The target is the THUMP domain of the tRNA sulfurtransferase from Pseudomonas syringae pv. tomato.

Target sequence: QGIRDRLSCMPGIANFLQVAEYPLGDMDDVVAKCKLHYADLLPGTMFSVRCKRAGRHDFSSMDVEKYVGSQLRMQCGAAGIELKKPDLVVRMEIRDQRLFVVHDQ

Starting nanobody, numbered sequentially along the chain: DVQLVESGGGSVQAGGSLRLSCAASGKTSIIKTMGWFRQAPGKEREGVAAGLVGYDITYYADSVKGRFTVSLDNAENTVYLQMNSLKPEDTALYYCAAVDRPLLRVLRPSNYDYWGQGTQVTVSS

Predicted starting complex, target first:
Amino acid sequence: QGIRDRLSCMPGIANFLQVAEYPLGDMDDVVAKCKLHYADLLPGTMFSVRCKRAGRHDFSSMDVEKYVGSQLRMQCGAAGIELKKPDLVVRMEIRDQRLFVVHDQ
Amino acid sequence: DVQLVESGGGSVQAGGSLRLSCAASGKTSIIKTMGWFRQAPGKEREGVAAGLVGYDITYYADSVKGRFTVSLDNAENTVYLQMNSLKPEDTALYYCAAVDRPLLRVLRPSNYDYWGQGTQVTVSS
Repeated sequence: QGIRDRLSCMPGIANFLQVAEYPLGDMDDVVAKCKLHYADLLPGTMFSVRCKRAGRHDFSSMDVEKYVGSQLRMQCGAAGIELKKPDLVVRMEIRDQRLFVVHDQ
Repeated sequence: DVQLVESGGGSVQAGGSLRLSCAASGKTSIIKTMGWFRQAPGKEREGVAAGLVGYDITYYADSVKGRFTVSLDNAENTVYLQMNSLKPEDTALYYCAAVDRPLLRVLRPSNYDYWGQGTQVTVSS
């Protein structure tokens, strides 16, 4: 599994994180990649989506967060979206034309 | 299997307004992203504005932000481009485009599969 062999120290983070790197596709591809890492964790949860961006894009982080949040809630059986104190944060970064799905464990 | 027909182009003085319409027909239920593009003589076709069908998510080229508004009417299978404060630099052939994917790179012409024939917008001083 390529994910476990890819450890990095990200800016502002004291511990290593599991990061899966992909080419940046369309919105449904972003949803699919998030599902690979989070689908089993989402049932029954109040969650949020956080997307950090680096580089120049036509879209905002909020556009990605809104679309991905809506699709994960519908497809993965989450209880709802909660921005203040979620049970789970689905984290990603989009850097130039690459997608990084970030998993704390 | 998706046809797009633009209308609403014409000539207008600088500072004026125009509203373009794009009617979609055929297998319109597959459309996930619609957008507007333009091409001036001697220039590359460029993205103007686009939106994701079914979501309140819209995108604009920097050159048109604050002046142009894209909106979608799902009941009419129609996308609109309201163009205000028009400048001579907005003179171009305007195209409607669509694709069956919810795009991230929405202002790239190569990402769209269905195209209209274009409607001319001419802005004079």

All structures and binding outcomes here are computed predictions, not measurements.

What does Y55→I do in the nanobody's CDR2? The modelled interaction gets weaker. The tyrosine lies against target Y67 and hydrogen-bonds to target Q71, both on a helix. Isoleucine offers neither a ring nor a hydroxyl, but the mutant cannot be placed reliably on the target, so the cause is uncertain.

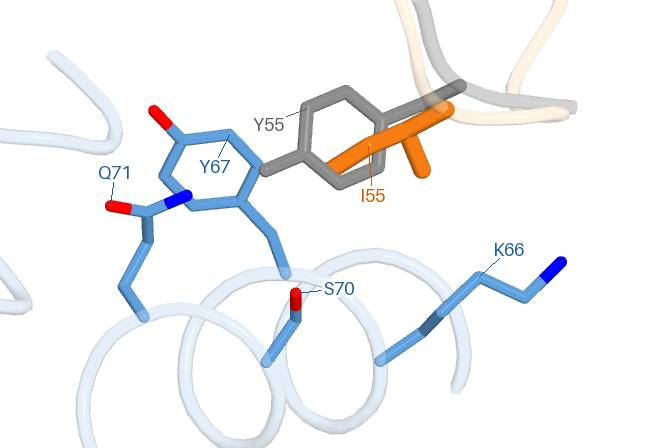
Y55→I near target K66, Y67, S70 and Q71, with the old side chain gray, the new one orange and target residues blue. These views use one predicted model apiece and draw its polar contacts as dashes; the text follows the consensus of the predictions, so the two can differ.

How does T33→I + Y55→F fare? The pair is predicted to be damaging. Binder T33, in CDR1, has no consistent contact with the target, while phenylalanine at 55 keeps the ring but lacks the hydroxyl that reaches target Q71. No dependable binding geometry emerges, and the two effects cannot be separated.

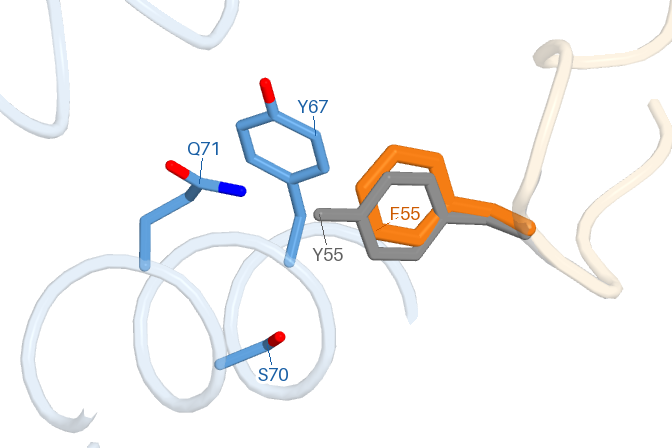
Y55→F near target Y67, S70 and Q71, with the mutant laid onto the earlier design's pose.

What follows from P102→T + R105→A in CDR3? This mutant is predicted to bind more weakly. Binder P102 forms a backbone-to-backbone hydrogen bond with target M27 and nestles against M27, D28 and Y67. Binder R105 hydrogen-bonds to target Q97 and the backbone of L24, which alanine's side chain cannot do. The mutant's placement is unclear, and either edit could be responsible.

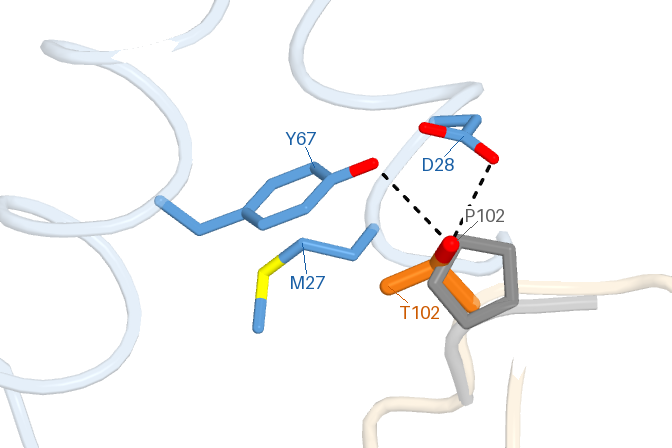
P102→T near target M27, D28 and Y67.

What is the effect of L103→M, also in CDR3? It is predicted to destabilize the complex. The leucine only grazes target D26 and M27, and with methionine the nanobody's position becomes uncertain. Such marginal contacts do not explain the loss.

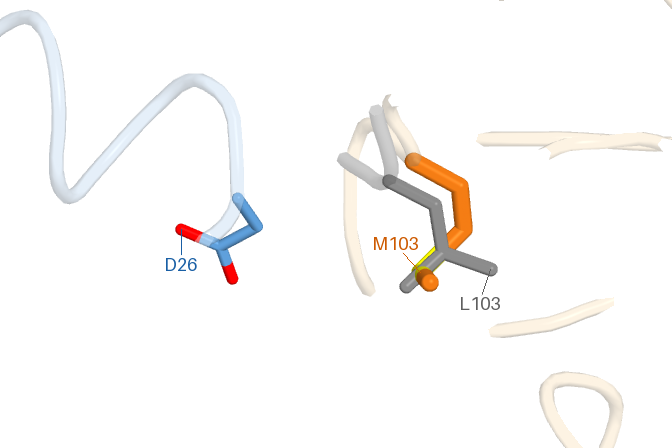
L103→M near target D26.

What happens with R105→N? The modelled interaction gets much stronger. Asparagine gives up arginine's hydrogen bond to the backbone of target L24 but keeps the one to Q97. Next door, binder V106 gains contact with target D58, including a backbone hydrogen bond. The shorter polar side chain may let CDR3 settle closer to the target's D58 loop. This mutant becomes the current lead.

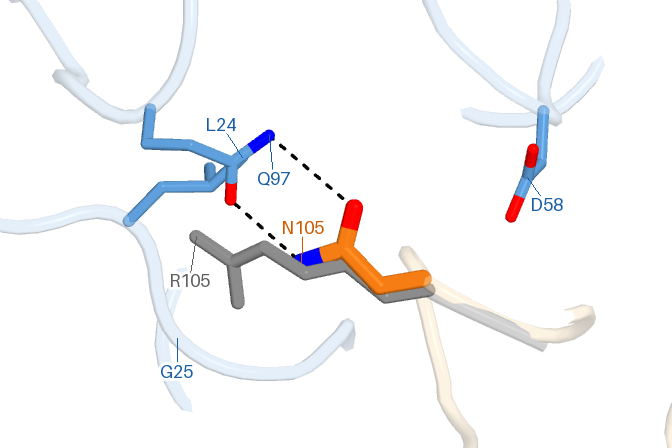
R105→N near target L24, G25, D58 and Q97.

How does the current lead respond to Y55→L? The edit is predicted to be tolerated, with essentially no change, and is not carried forward. Leucine still rests on target Y67, though the hydrogen bond to Q71 goes, as does binder L52's contact with Y67. Neither ring nor hydroxyl seems essential here. Isoleucine's earlier result could reflect its branching near the backbone, or the different design it was tested in.

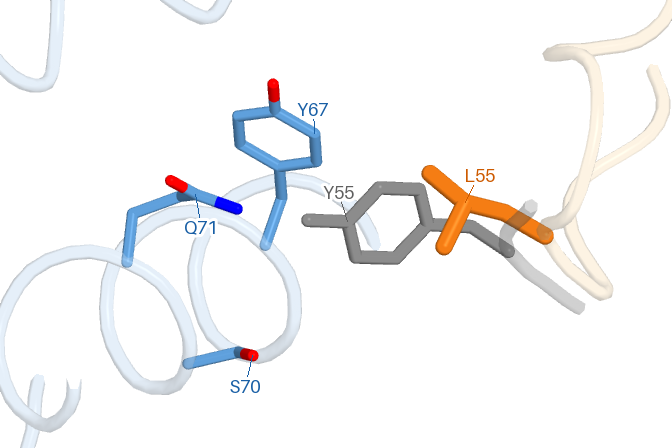
Y55→L near target Y67, S70 and Q71.

What comes of L103→A + V106→M in CDR3? Together they are predicted to be advantageous, and both join the current lead. Alanine, like leucine, merely brushes target D26 and M27. Methionine only skims target D58 and D63, and the backbone hydrogen bonds from binder positions 106 and 107 to D58 disappear.

In exchange, binder N105 hydrogen-bonds to the backbone of target D58 and meets F59, while binder Y59 hydrogen-bonds to the backbone of target H57. The benefit may come from these neighbours being better seated, but neither edit can be credited alone.

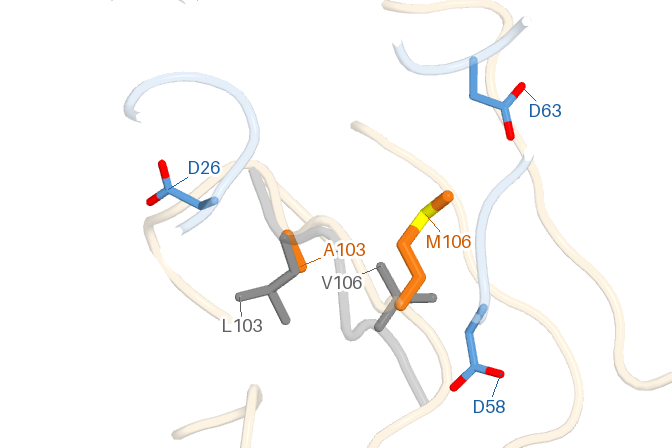
L103→A + V106→M near target D26, D58 and D63.

What does Y59→L do in CDR2? It is predicted to destabilize the complex severely. Leucine still touches target D58 and F59 but cannot make tyrosine's hydrogen bond to the H57 backbone. Binder N105 also loses its bond to the D58 backbone, although binder L107 regains a backbone bond to D58. A flat ring may fit this loop better than a branched aliphatic chain.

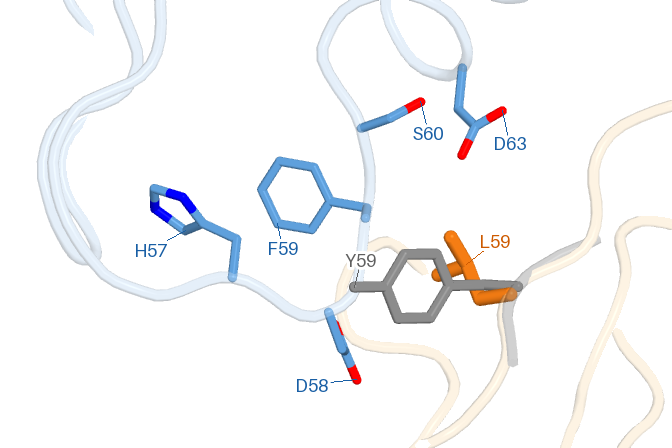
Y59→L near target H57, D58, F59, S60 and D63.

How does I57→F, also in CDR2, turn out? The mutant is predicted to bind far more weakly. Phenylalanine meets the same target residues as isoleucine: D63, K66 and Y67. Around it, however, binder L52 loses contact with target M27, binder D56 loses its backbone hydrogen bond to target K66, and binder Y59 loses its bond to target H57. The bulkier ring probably nudges CDR2 out of place.

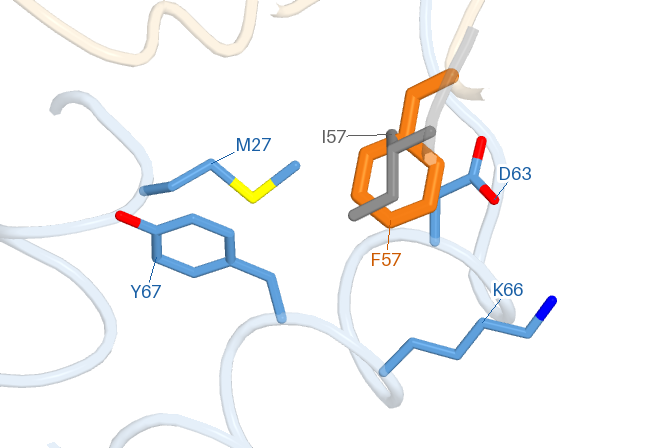
I57→F near target M27, D63, K66 and Y67.

What is the result of P102→N in CDR3? The modelled interaction gets stronger. Asparagine preserves the backbone hydrogen bond with target M27 and stays against M27 and Y67, while adding hydrogen bonds to D28 and Y67. Its amide suits these polar groups, which proline's hydrocarbon ring could only touch. That apparently outweighs binder I57 losing contact with target K66 and binder R101 easing away from target D26. The edit is carried into the current lead.

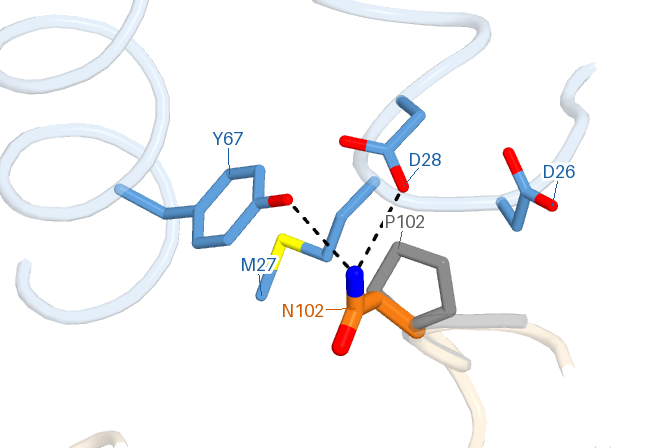
P102→N near target D26, M27, D28 and Y67.

What happens with L52→V + Y59→H in CDR2? The combination is predicted to be highly damaging. Binder L52 sits against target M27 and Y67, whereas the shorter valine makes no lasting contact, though binder I57 now touches M27. Histidine stays against target D58 and F59 but lacks the hydrogen bond to H57. Lost hydrophobic contact, a smaller and more polar ring, or both could account for the result.

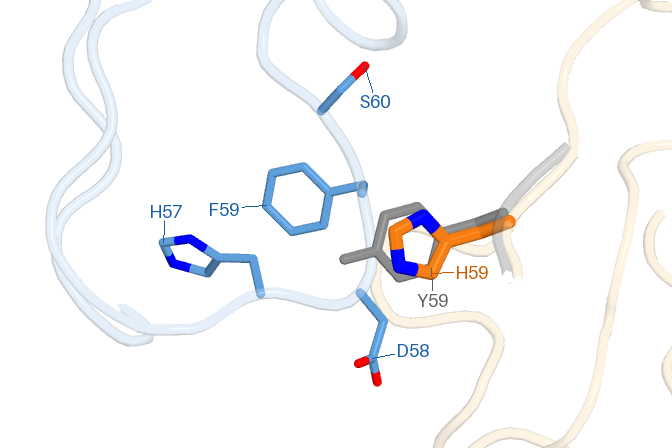
Y59→H near target H57, D58, F59 and S60.

What does L104→D do in CDR3? The modelled interaction gets much weaker. The leucine is tucked among target L24, D26, M27 and F59, a largely hydrophobic patch. Aspartate would put a negative charge into that patch and beside the acidic D26. This is a plausible explanation, though the mutant has no trustworthy bound structure to confirm it.

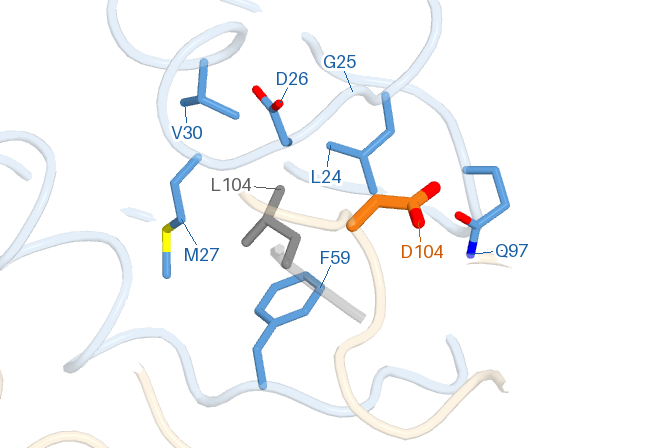
L104→D near target L24, D26, M27 and F59, with the mutant laid onto the earlier design's pose.

How does L52→D + N105→R fare? Binding is predicted to be far weaker, and the nanobody's placement becomes unreliable. The first edit puts a charge where leucine meets target M27 and Y67. The second restores the long arginine where asparagine touches target F59 and hydrogen-bonds to Q97 and the D58 backbone. Both are plausible liabilities, but their shares are unknown.

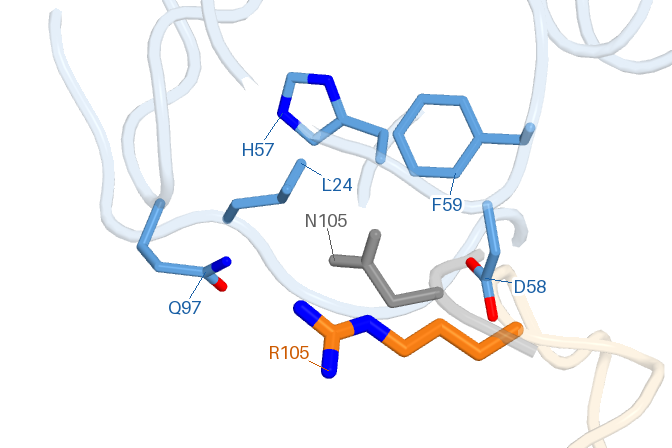
N105→R near target L24, H57, D58, F59 and Q97.

What is the effect of Y59→F? It is predicted to be tolerated, leaving binding about the same, and the current lead keeps tyrosine. Phenylalanine maintains contact with target D58 and F59 without the hydrogen bond to H57. Set beside the leucine mutant, which also lacks that bond, this suggests that the aromatic ring matters more than the hydroxyl.

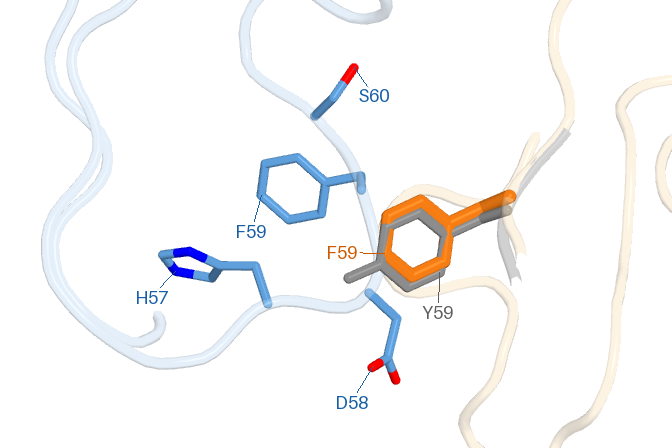
Y59→F near target H57, D58, F59 and S60.

What follows from R101→K + N102→W in CDR3? The pair is predicted to destabilize the complex greatly. Lysine makes fuller contact with target D26 than arginine does. Tryptophan retains the backbone bond with target M27 and a hydrogen bond to D28, and lies against M27, D28 and Y67, but loses the hydrogen bond to Y67. Its bulk may be awkward here, yet the contacts hardly explain so large a drop, and neither edit is tested alone.

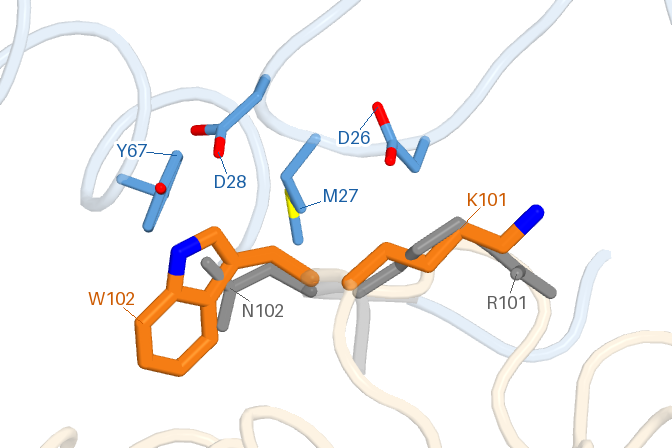
R101→K + N102→W near target D26, M27, D28 and Y67.

What does N105→G do? The mutant is predicted to bind much more weakly. Without a side chain, the position loses its hydrogen bonds to target Q97 and the D58 backbone and only brushes D58 and F59. Binder Y59 also loses its bond to target H57. Since both arginine and glycine do worse, asparagine's advantage seems to lie in being short while still able to hydrogen-bond.

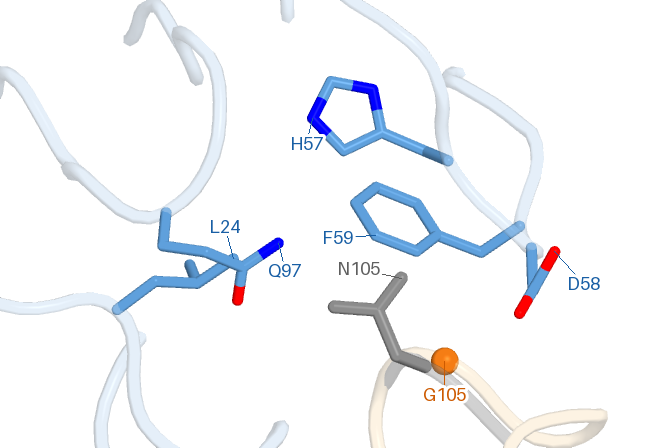
N105→G near target L24, H57, D58, F59 and Q97.

The best design overall carries P102→N + L103→A + R105→N + V106→M, all in CDR3. It has a confidently modelled interface and is predicted to bind far more tightly than the starting nanobody.

Final sequence: DVQLVESGGGSVQAGGSLRLSCAASGKTSIIKTMGWFRQAPGKEREGVAAGLVGYDITYYADSVKGRFTVSLDNAENTVYLQMNSLKPEDTALYYCAAVDRNALNMLRPSNYDYWGQGTQVTVSS

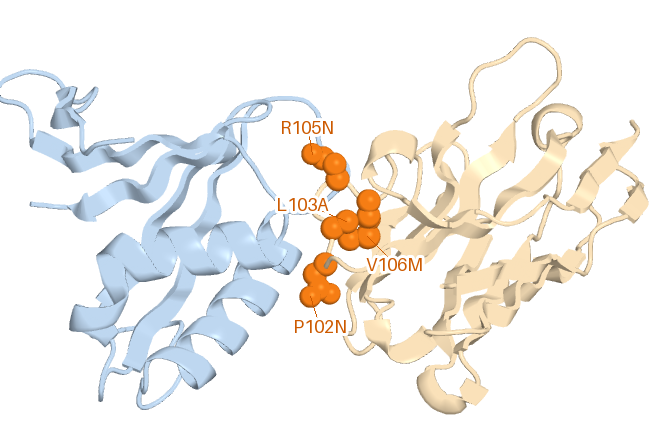
The whole final complex, with the target pale blue, the binder pale orange and the side chains that differ from the start shown as orange spheres.

What does this target want from a binder? The predictions favor hydrophobic contact around target M27, F59 and Y67, bordered by short hydrogen-bonding side chains. In CDR3, that means leucine at 104, asparagine at 102 to engage target M27, D28 and Y67, and asparagine at 105 to link target D58 and Q97. Alanine at 103 and methionine at 106 are favored as a pair, despite little direct contact. In the final model, binder L107 also rests against target D58 and binder R108 forms a salt bridge with it, though neither is tested by an edit.

In CDR2, the predictions favor leucine at 52, a compact isoleucine at 57, and tyrosine or phenylalanine at 59. Position 55 accepts tyrosine or leucine against target Y67, and the backbone of binder D56 hydrogen-bonds to target K66. The clearest things to avoid are a negative charge at 104, a bulky ring at 57, leucine at 59, and arginine or glycine at 105. Shortening or charging position 52 and placing tryptophan at 102 also look unfavorable, but that evidence comes only from paired edits.